A nanobody against an Lrp/AsnC ligand-binding domain

The target, an Lrp/AsnC ligand binding domain-containing protein from Tateyamaria omphalii: MTTCVFIQIRCRPGSTYKVAEEIALREIHSELYSTSGDYDLLTKVYIPEGQDVGKYINDELLDIEGIERSLTTMTFKVF

The starting nanobody: QVQLVESGGGLVQAGGSLRLSCAASGSISSINTMGWYRQAPGKQRELVAAIFSDGRIRYADSVKGRFTISRDNAKNTVYLQMNSLKPGDTAVYYCNLNQFRRGKLVKYWGQGTQVTVSS

In silico complex, binder last:
Amino acid sequence: MTTCVFIQIRCRPGSTYKVAEEIALREIHSELYSTSGDYDLLTKVYIPEGQDVGKYINDELLDIEGIERSLTTMTFKVF
Amino acid sequence: QVQLVESGGGLVQAGGSLRLSCAASGSISSINTMGWYRQAPGKQRELVAAIFSDGRIRYADSVKGRFTISRDNAKNTVYLQMNSLKPGDTAVYYCNLNQFRRGKLVKYWGQGTQVTVSS
């Protein structure tokens, strides 16, 4: 079962496009959006079956320069 | 809609050079990233080089010092100069363009061009 997560990303001022471009190059996102509010980007990621969600996100996403904080929302297939 | 047309692939001996070109056409934002990926048989596609909207350049470690990416923004064309080619560089090379459309990042891909490096 592949886990779908949504990650909201807050970037340092002036870094949003740089962070978005880096995410796109790593080819880990399914979707990536520029957003308003407390966060600057929203990305949808499918976590490979058998992977630790937190470790995967840390290793593949969160080392990008310019990220100040993130919030991961887990999803469950109920419907 | 964006179309990417690659050219310049072929067969070359080890130590040789090739220059790939990719022309982008259609609705292209001034904020975009263009680059090259490659995929060898039985392997996952991997980044080779990219050039960002602010002019920053990224290379895979395996090609640093041998490959050079550049772009002509007036023509929306990206180039990959490949020098000192090795048999391990054999792959299908794909042009890529990433840009935002209506707040969503969209990725576009070319059809691929074969590069074969023989001894």

The target site combines a helical face (Tyr17, Ala20, Glu21, Glu22, Ala24, Leu25, Arg26), a loop (Glu27, His29) and a strand (Ser30, Leu32, Tyr33, Ser34), with Leu41 and Glu60 nearby. All structures and binding outcomes here are computed rather than measured. Numbering runs sequentially along each chain, without an antibody scheme, and residues belong to the nanobody unless assigned to the target. Each candidate is compared with the parent sequence, the best design so far.

1. Q: Is complex formation favoured or disfavoured by Asn32→Ser/Phe52→Ser? A: Favoured, in the prediction. Ser52 in CDR2 lies against target Glu21 and Leu25 as the phenyl ring did, while position 32 in CDR1 still only grazes Glu21. Tyr37 trades its hydrogen bond to the target's Leu25 backbone for one to Glu27. Smaller side chains may let the nanobody settle differently, though neither change is isolated. This becomes the parent sequence.

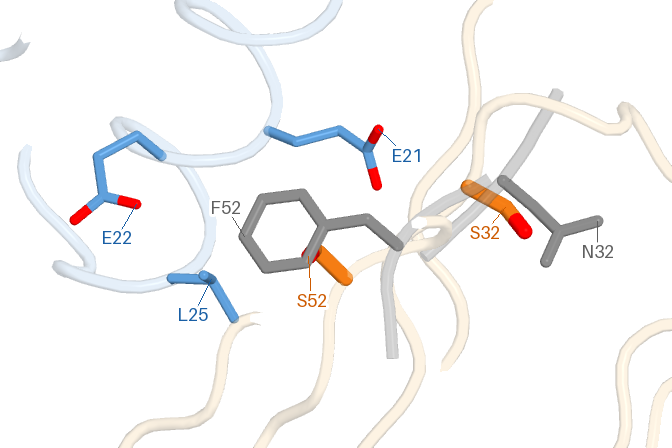
Phe52→Ser/Asn32→Ser beside target Glu21, Glu22 and Leu25, with old side chains gray, new ones orange and target residues blue. Each close-up shows one of several predicted models, with close polar atoms joined by dashes; the text counts only contacts that most of the models share.

2. Q: How would you characterise the outcome of Phe100→Trp? A: Impaired predicted binding. This CDR3 ring sits between helix and strand, against target Tyr17, Ala20, Leu32, Tyr33 and Ser34. Tryptophan keeps those neighbours and also reaches target Leu41, while Arg58 loses a hydrogen bond to the target backbone. Extra contact evidently need not mean better fit. Phe100 stays.

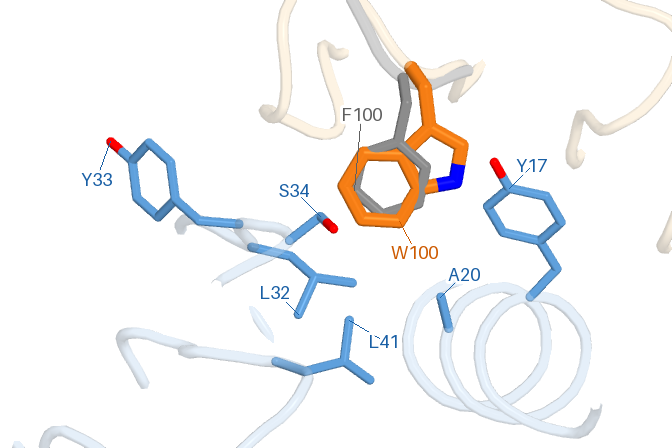
Phe100→Trp among target Tyr17, Ala20, Leu32, Tyr33, Ser34 and Leu41.

3. Q: Is there any binding benefit from Phe100→Leu? A: None; it is a large predicted liability. The model cannot place this candidate reliably on the target. Leucine is hydrophobic too, so the patch around target Tyr17 and Tyr33 probably needs the broad, flat surface of an aromatic ring.

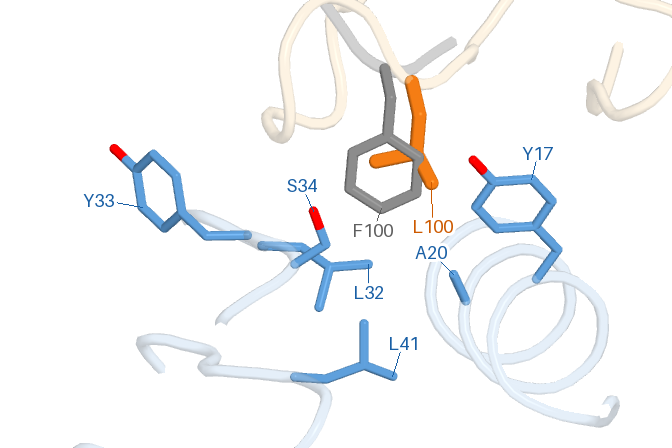
Phe100→Leu with target Tyr17, Ala20, Leu32 and Tyr33.

4. Q: Is the Arg58→Lys/Lys104→Ile version a better binder than the parent sequence? A: No, it is predicted to be far poorer. Arg58 in CDR2 hydrogen-bonds to the backbone of target Leu25 and Arg26, which lysine only brushes. Ile104 in CDR3 keeps the contact with target Tyr33. The lost bonds are a plausible cause, but either change could be responsible.

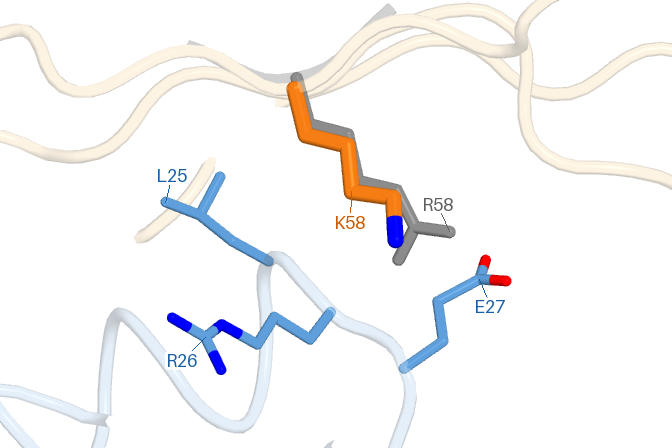
Arg58→Lys near target Leu25, Arg26 and Glu27.

5. Q: How would Gly103→Glu alter engagement with the target? A: It weakens modelled engagement. The main-chain hydrogen bond from this CDR3 position to target Ser34 survives, but Phe100 loses touch with target Leu32. Glycine may permit a loop shape that glutamate strains, and added negative charge may suit this acidic target poorly.

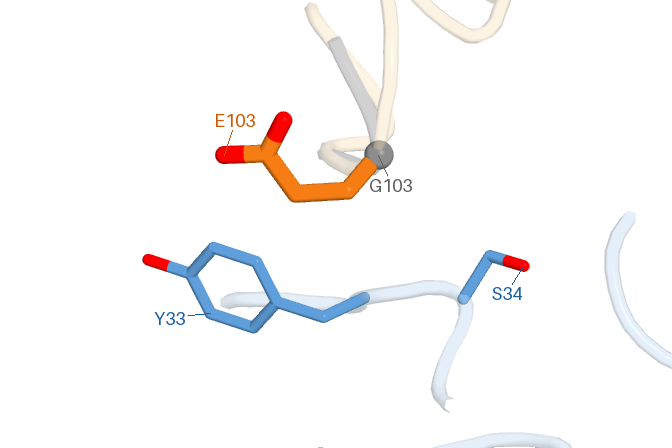
Gly103→Glu beside target Tyr33 and Ser34.

6. Q: Is Leu105→Arg bad news for binding? A: Yes, predicted binding suffers badly, and no dependable complex emerges. Leu105 in CDR3 rests on target His29 and Leu32 and pairs its backbone with that of Leu32. Arginine would presumably force a charge into this largely nonpolar spot.

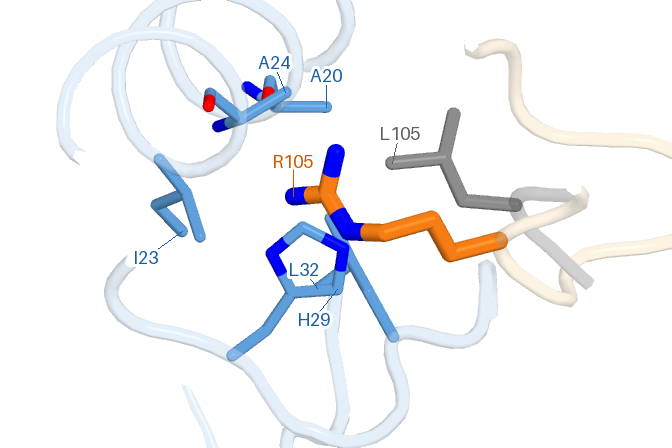
Leu105→Arg, overlaid on the parent's pose, with target Ala20, Ile23, Ala24, His29 and Leu32.

7. Q: Does Arg56→Met/Lys104→Met favour or disfavour complex formation? A: It strongly disfavours it in the model, leaving the binding position uncertain. Arg56 in CDR2 forms a salt bridge with target Glu22 and a hydrogen bond to the Lys18 backbone, neither of which methionine's side chain can replace. Lys104, against target Tyr33, loses its charge too, so the cost cannot be apportioned.

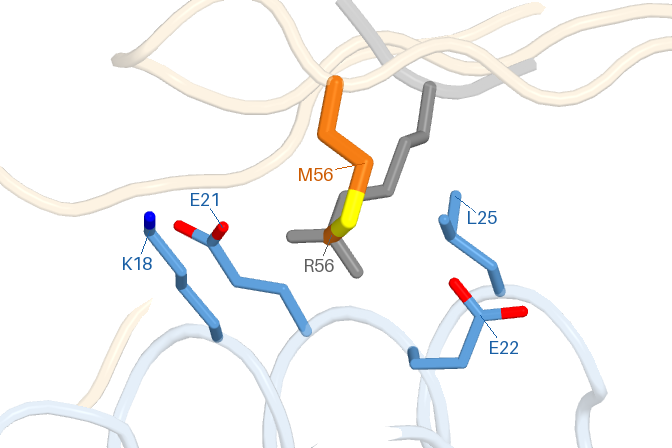
Arg56→Met near target Lys18, Glu21, Glu22 and Leu25.

8. Q: What is the binding outcome of Ile57→Thr/Gln99→Ser/Phe100→Trp/Leu105→Met? A: Improved predicted binding. Met105 keeps the backbone pairing with target Leu32 and reaches Ala20 and Ala24 on the helix, while Trp100 covers the same residues as phenylalanine. Thr57 hardly meets target Leu25, Ser99 makes no lasting contact, and Ser32 gains a backbone hydrogen bond to target Glu21. Tryptophan alone was unfavourable, so its companions matter; perhaps flexible methionine accommodates the larger ring. All four changes enter the parent sequence.

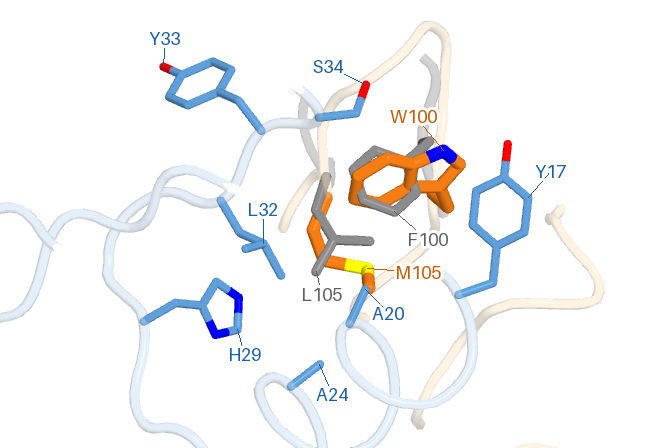
Phe100→Trp/Leu105→Met with target Tyr17, Ala20, Ala24, Leu32 and Tyr33.

9. Q: Does Ser32→Tyr bring any benefit? A: No, it is a severe liability in the prediction. The backbone hydrogen bond to target Glu21 disappears, and tyrosine scarcely touches that residue. Further away, Asn98 and Gly103 lose hydrogen bonds to target His29 and Ser34 respectively. A bulky ring here seems to unsettle the wider interface.

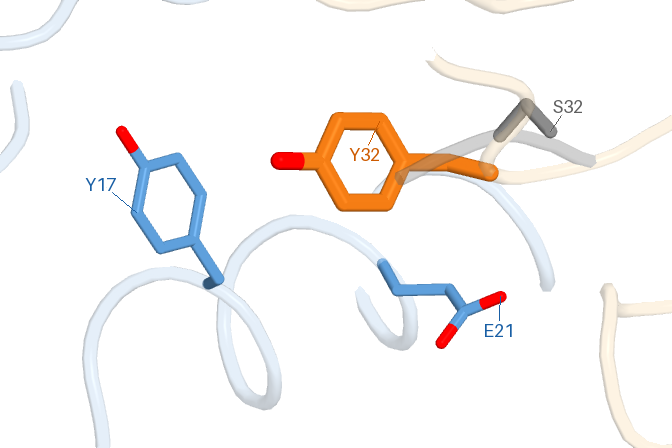
Ser32→Tyr near target Tyr17 and Glu21.

10. Q: Does the Ala50→Gly/Ser52→Asp/Lys104→Gly/Met105→Leu candidate outperform the parent sequence? A: No, it is computed to bind far more poorly, with no trustworthy placement. Ala50 only skimmed target Leu25, but Asp52 would put negative charge beside target Glu21. Gly104 removes the side chain lying on target Tyr33, and Leu105 restores the pairing with Trp100 seen in candidate 2. Any of these could contribute.

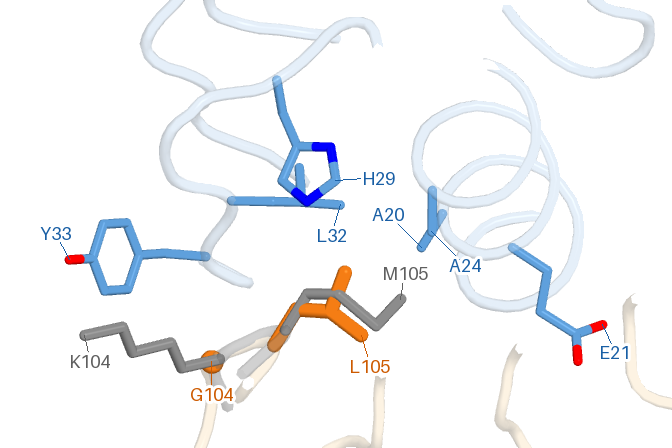
Met105→Leu/Lys104→Gly with target Ala20, Ala24, Leu32 and Tyr33.

11. Q: What does Ser32→Thr/Lys104→Arg do to engagement? A: It weakens predicted engagement. Thr32 leans on target Glu21 but lacks serine's backbone hydrogen bond, and Ile31 leaves target Tyr17. Arg104 lies on target Tyr33 as lysine did. The contacts suggest that threonine's extra methyl disturbs CDR1, though arginine is not cleared.

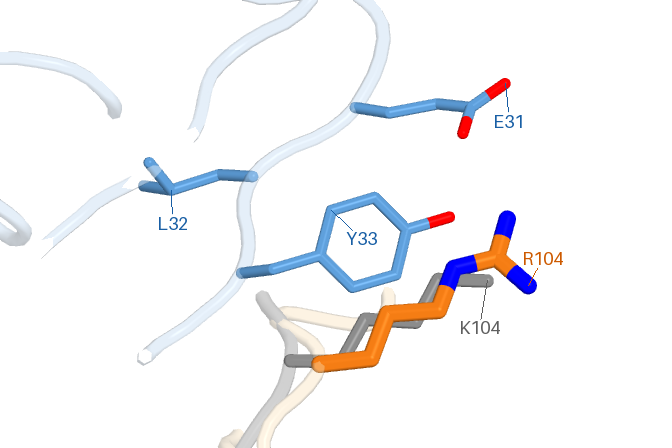
Lys104→Arg beside target Glu31, Leu32 and Tyr33.

12. Q: Should we expect Asn98→Lys to hurt binding? A: Yes, computed binding falls. Asn98 in CDR3 hydrogen-bonds to target Glu27 and His29. Lysine exchanges those bonds for a salt bridge to Glu27, while Ser32 and Ser52 lose their contacts with the target helix. The longer side chain may nudge the nanobody out of position, outweighing the charge pair.

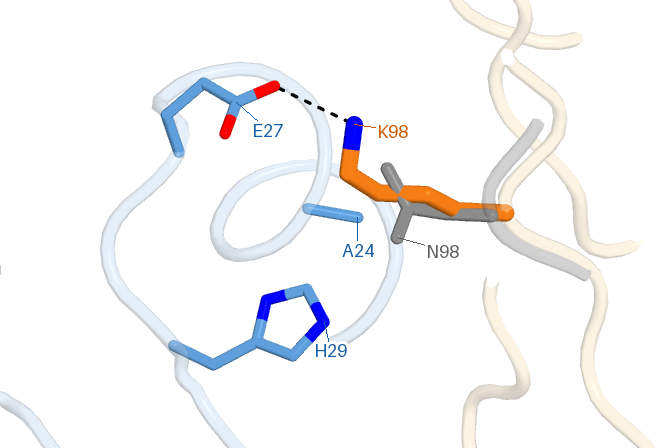
Asn98→Lys with target Ala24, Glu27 and His29.

13. Q: Is complex formation favoured or disfavoured by Ser32→Asn/Trp100→Phe/Met105→Leu/Lys107→Arg? A: Disfavoured, according to the model. Asn32 keeps the backbone bond to target Glu21. However, Phe100 gives up target Tyr17 and Ser34, and Leu105 gives up target Ala20 and Ala24. Arg107 hydrogen-bonds to target His29 but lacks lysine's salt bridge to Glu27. Thinner CDR3 packing is one possible explanation among several.

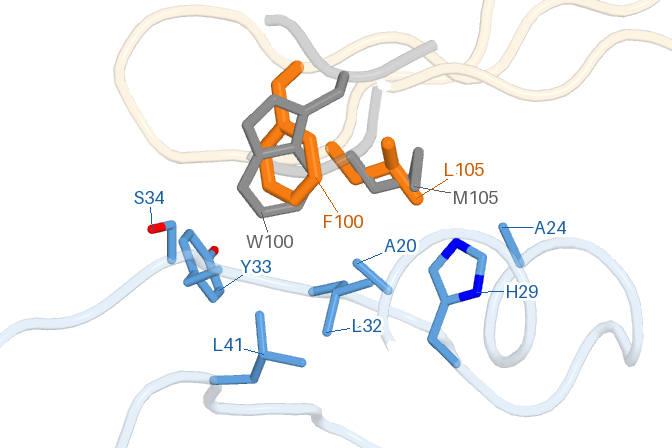
Trp100→Phe/Met105→Leu with target Ala20, Ala24, His29, Leu32 and Tyr33.

14. Q: How would you characterise Ser30→Thr/Asp54→Tyr/Arg58→Lys/Asn98→Thr? A: Greatly impaired predicted binding. Thr30 remains marginal, and Tyr54 replaces a negative charge near target Glu21 with packing on Lys18 and Glu21. Yet Lys58 lacks arginine's salt bridge to target Glu60, and Thr98 lacks asparagine's hydrogen bonds to target Glu27 and His29. These polar losses may outweigh the added packing.

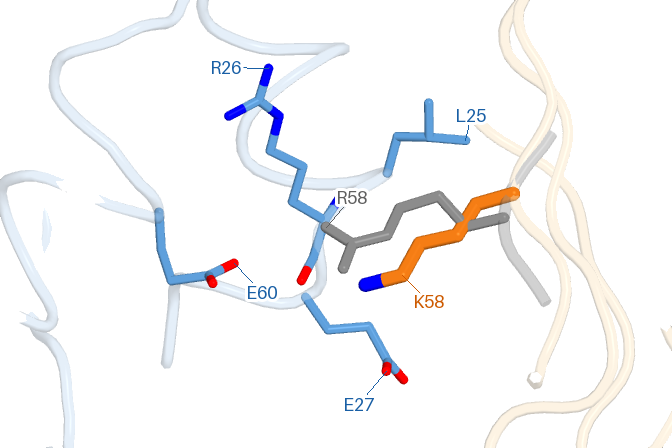
Arg58→Lys near target Leu25, Arg26, Glu27 and Glu60.

15. Q: Is there any binding benefit from Asn96→Arg? A: Yes, a predicted benefit. At the base of CDR3, asparagine hardly reaches target Glu27, whereas arginine lies against it and forms a salt bridge. Lys107 relinquishes its own bridge to Glu27 and hydrogen-bonds to the backbone of target His29 and Ser30. Unlike position 98, this position appears to have room for a long cation. Arg96 joins the parent sequence.

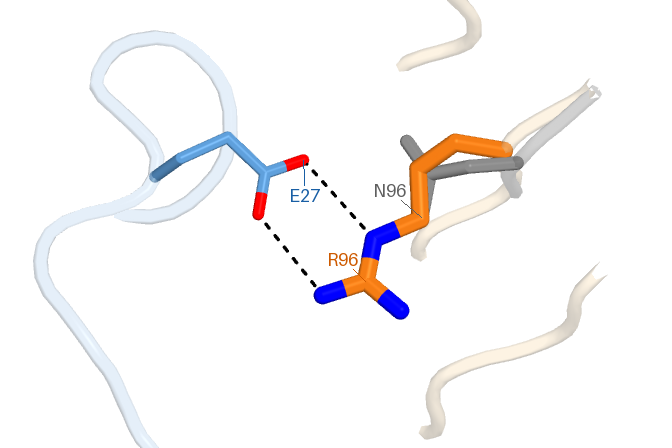
Asn96→Arg beside target Glu27.

16. Q: Is the Ile31→Asn/Asp54→Tyr version a better binder than the parent sequence? A: No, it is modelled as poorer. Asn31 still meets target Tyr17, though with a more polar surface, and Tyr54 again lies on target Lys18 and Glu21. Ser32 loses its bond to target Glu21, and Thr33 slips off target Ala24. Relieving an apparent charge repulsion is not enough in this combination.

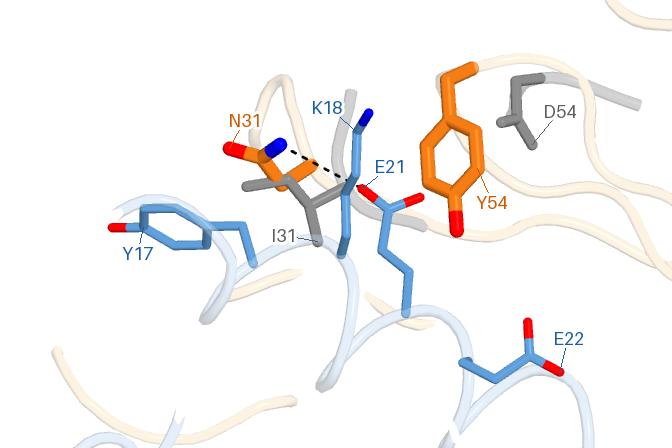
Asp54→Tyr/Ile31→Asn with target Tyr17, Lys18, Glu21 and Glu22.

17. Q: How would Ile31→Lys/Ser52→Phe/Arg96→Asn/Lys107→Ser alter engagement? A: It greatly weakens predicted engagement. Lys31 and Phe52 keep their predecessors' target neighbours, but Asn96 abandons target Glu27 and Ser107 loses the backbone bonds to target His29 and Ser30. Starting contacts return, including Arg45's bridge to target Glu27, suggesting a shift toward the original arrangement. Undoing Arg96 probably explains part of the drop.

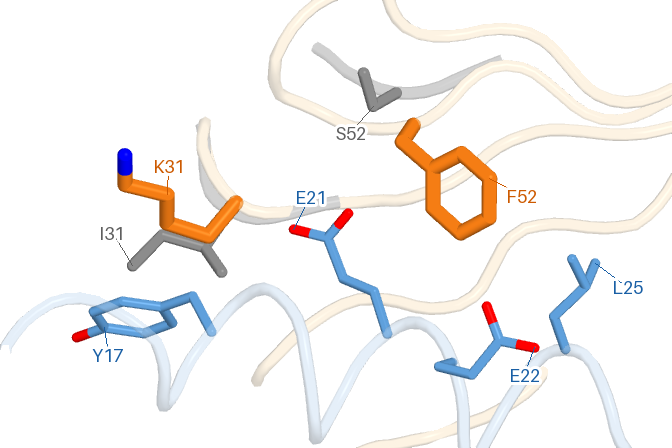
Ser52→Phe/Ile31→Lys, with the parent overlaid on the candidate's pose, near target Tyr17, Glu21, Glu22 and Leu25.

18. Q: Is Ser53→Leu/Arg58→Asn bad news for binding? A: No, it is neutral news, with predicted binding about level. Leu53 loses serine's hydrogen bonds to target Glu21. Asn58 forfeits the bridge to target Glu60, but bonds to the Leu25 backbone and removes a positive charge near target Arg26. Gains and losses may cancel, although the contacts do not settle this. The parent sequence stays.

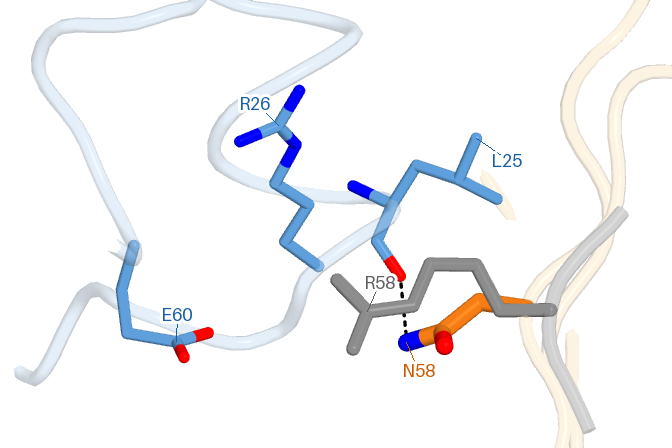
Arg58→Asn with target Leu25, Arg26 and Glu60.

The best design is candidate 15, carrying Asn32→Ser/Phe52→Ser/Ile57→Thr/Asn96→Arg/Gln99→Ser/Phe100→Trp/Leu105→Met. It is predicted to bind far better than the starting nanobody, with a confidently modelled interface.

Its sequence: QVQLVESGGGLVQAGGSLRLSCAASGSISSISTMGWYRQAPGKQRELVAAISSDGRTRYADSVKGRFTISRDNAKNTVYLQMNSLKPGDTAVYYCRLNSWRRGKMVKYWGQGTQVTVSS

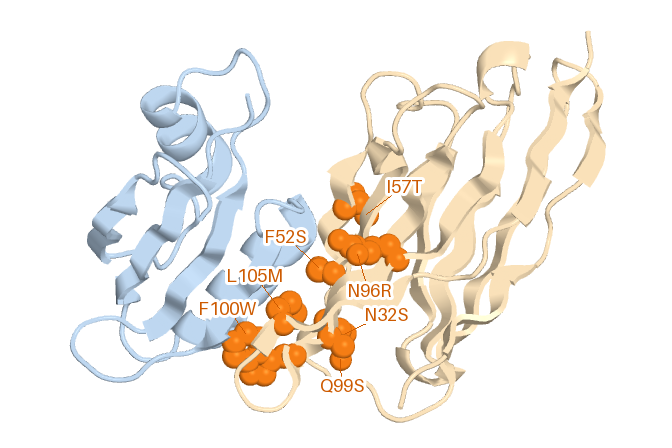
The whole final complex, with the target pale blue, the nanobody pale orange and side chains differing from the start as orange spheres.

What does this target want from a binder? Between its helix and strand, the predictions favour an aromatic ring at nanobody position 100 and a nonpolar side chain at 105, with Trp100 and Met105 succeeding as part of a combined change. Gly103 and Met105 pair their backbones with the target strand. Around target Glu27 and His29, the predictions favour long, positive Arg96 and short, polar Asn98, with Lys107 bonding to the neighbouring backbone.

Along the target helix, the preferred design has small serines at 32 and 52 and Arg56 facing the glutamates, although these choices were not isolated as gains. Every candidate replacing Lys104 fares worse, always alongside other changes, while Ser53 and Arg58 can be replaced together at little predicted cost.

The predictions argue against leucine at 100, arginine at 105, glutamate at 103, lysine at 98 and tyrosine at 32. They also favour judging each contact in context, since a new salt bridge or larger ring can come at the expense of contacts elsewhere.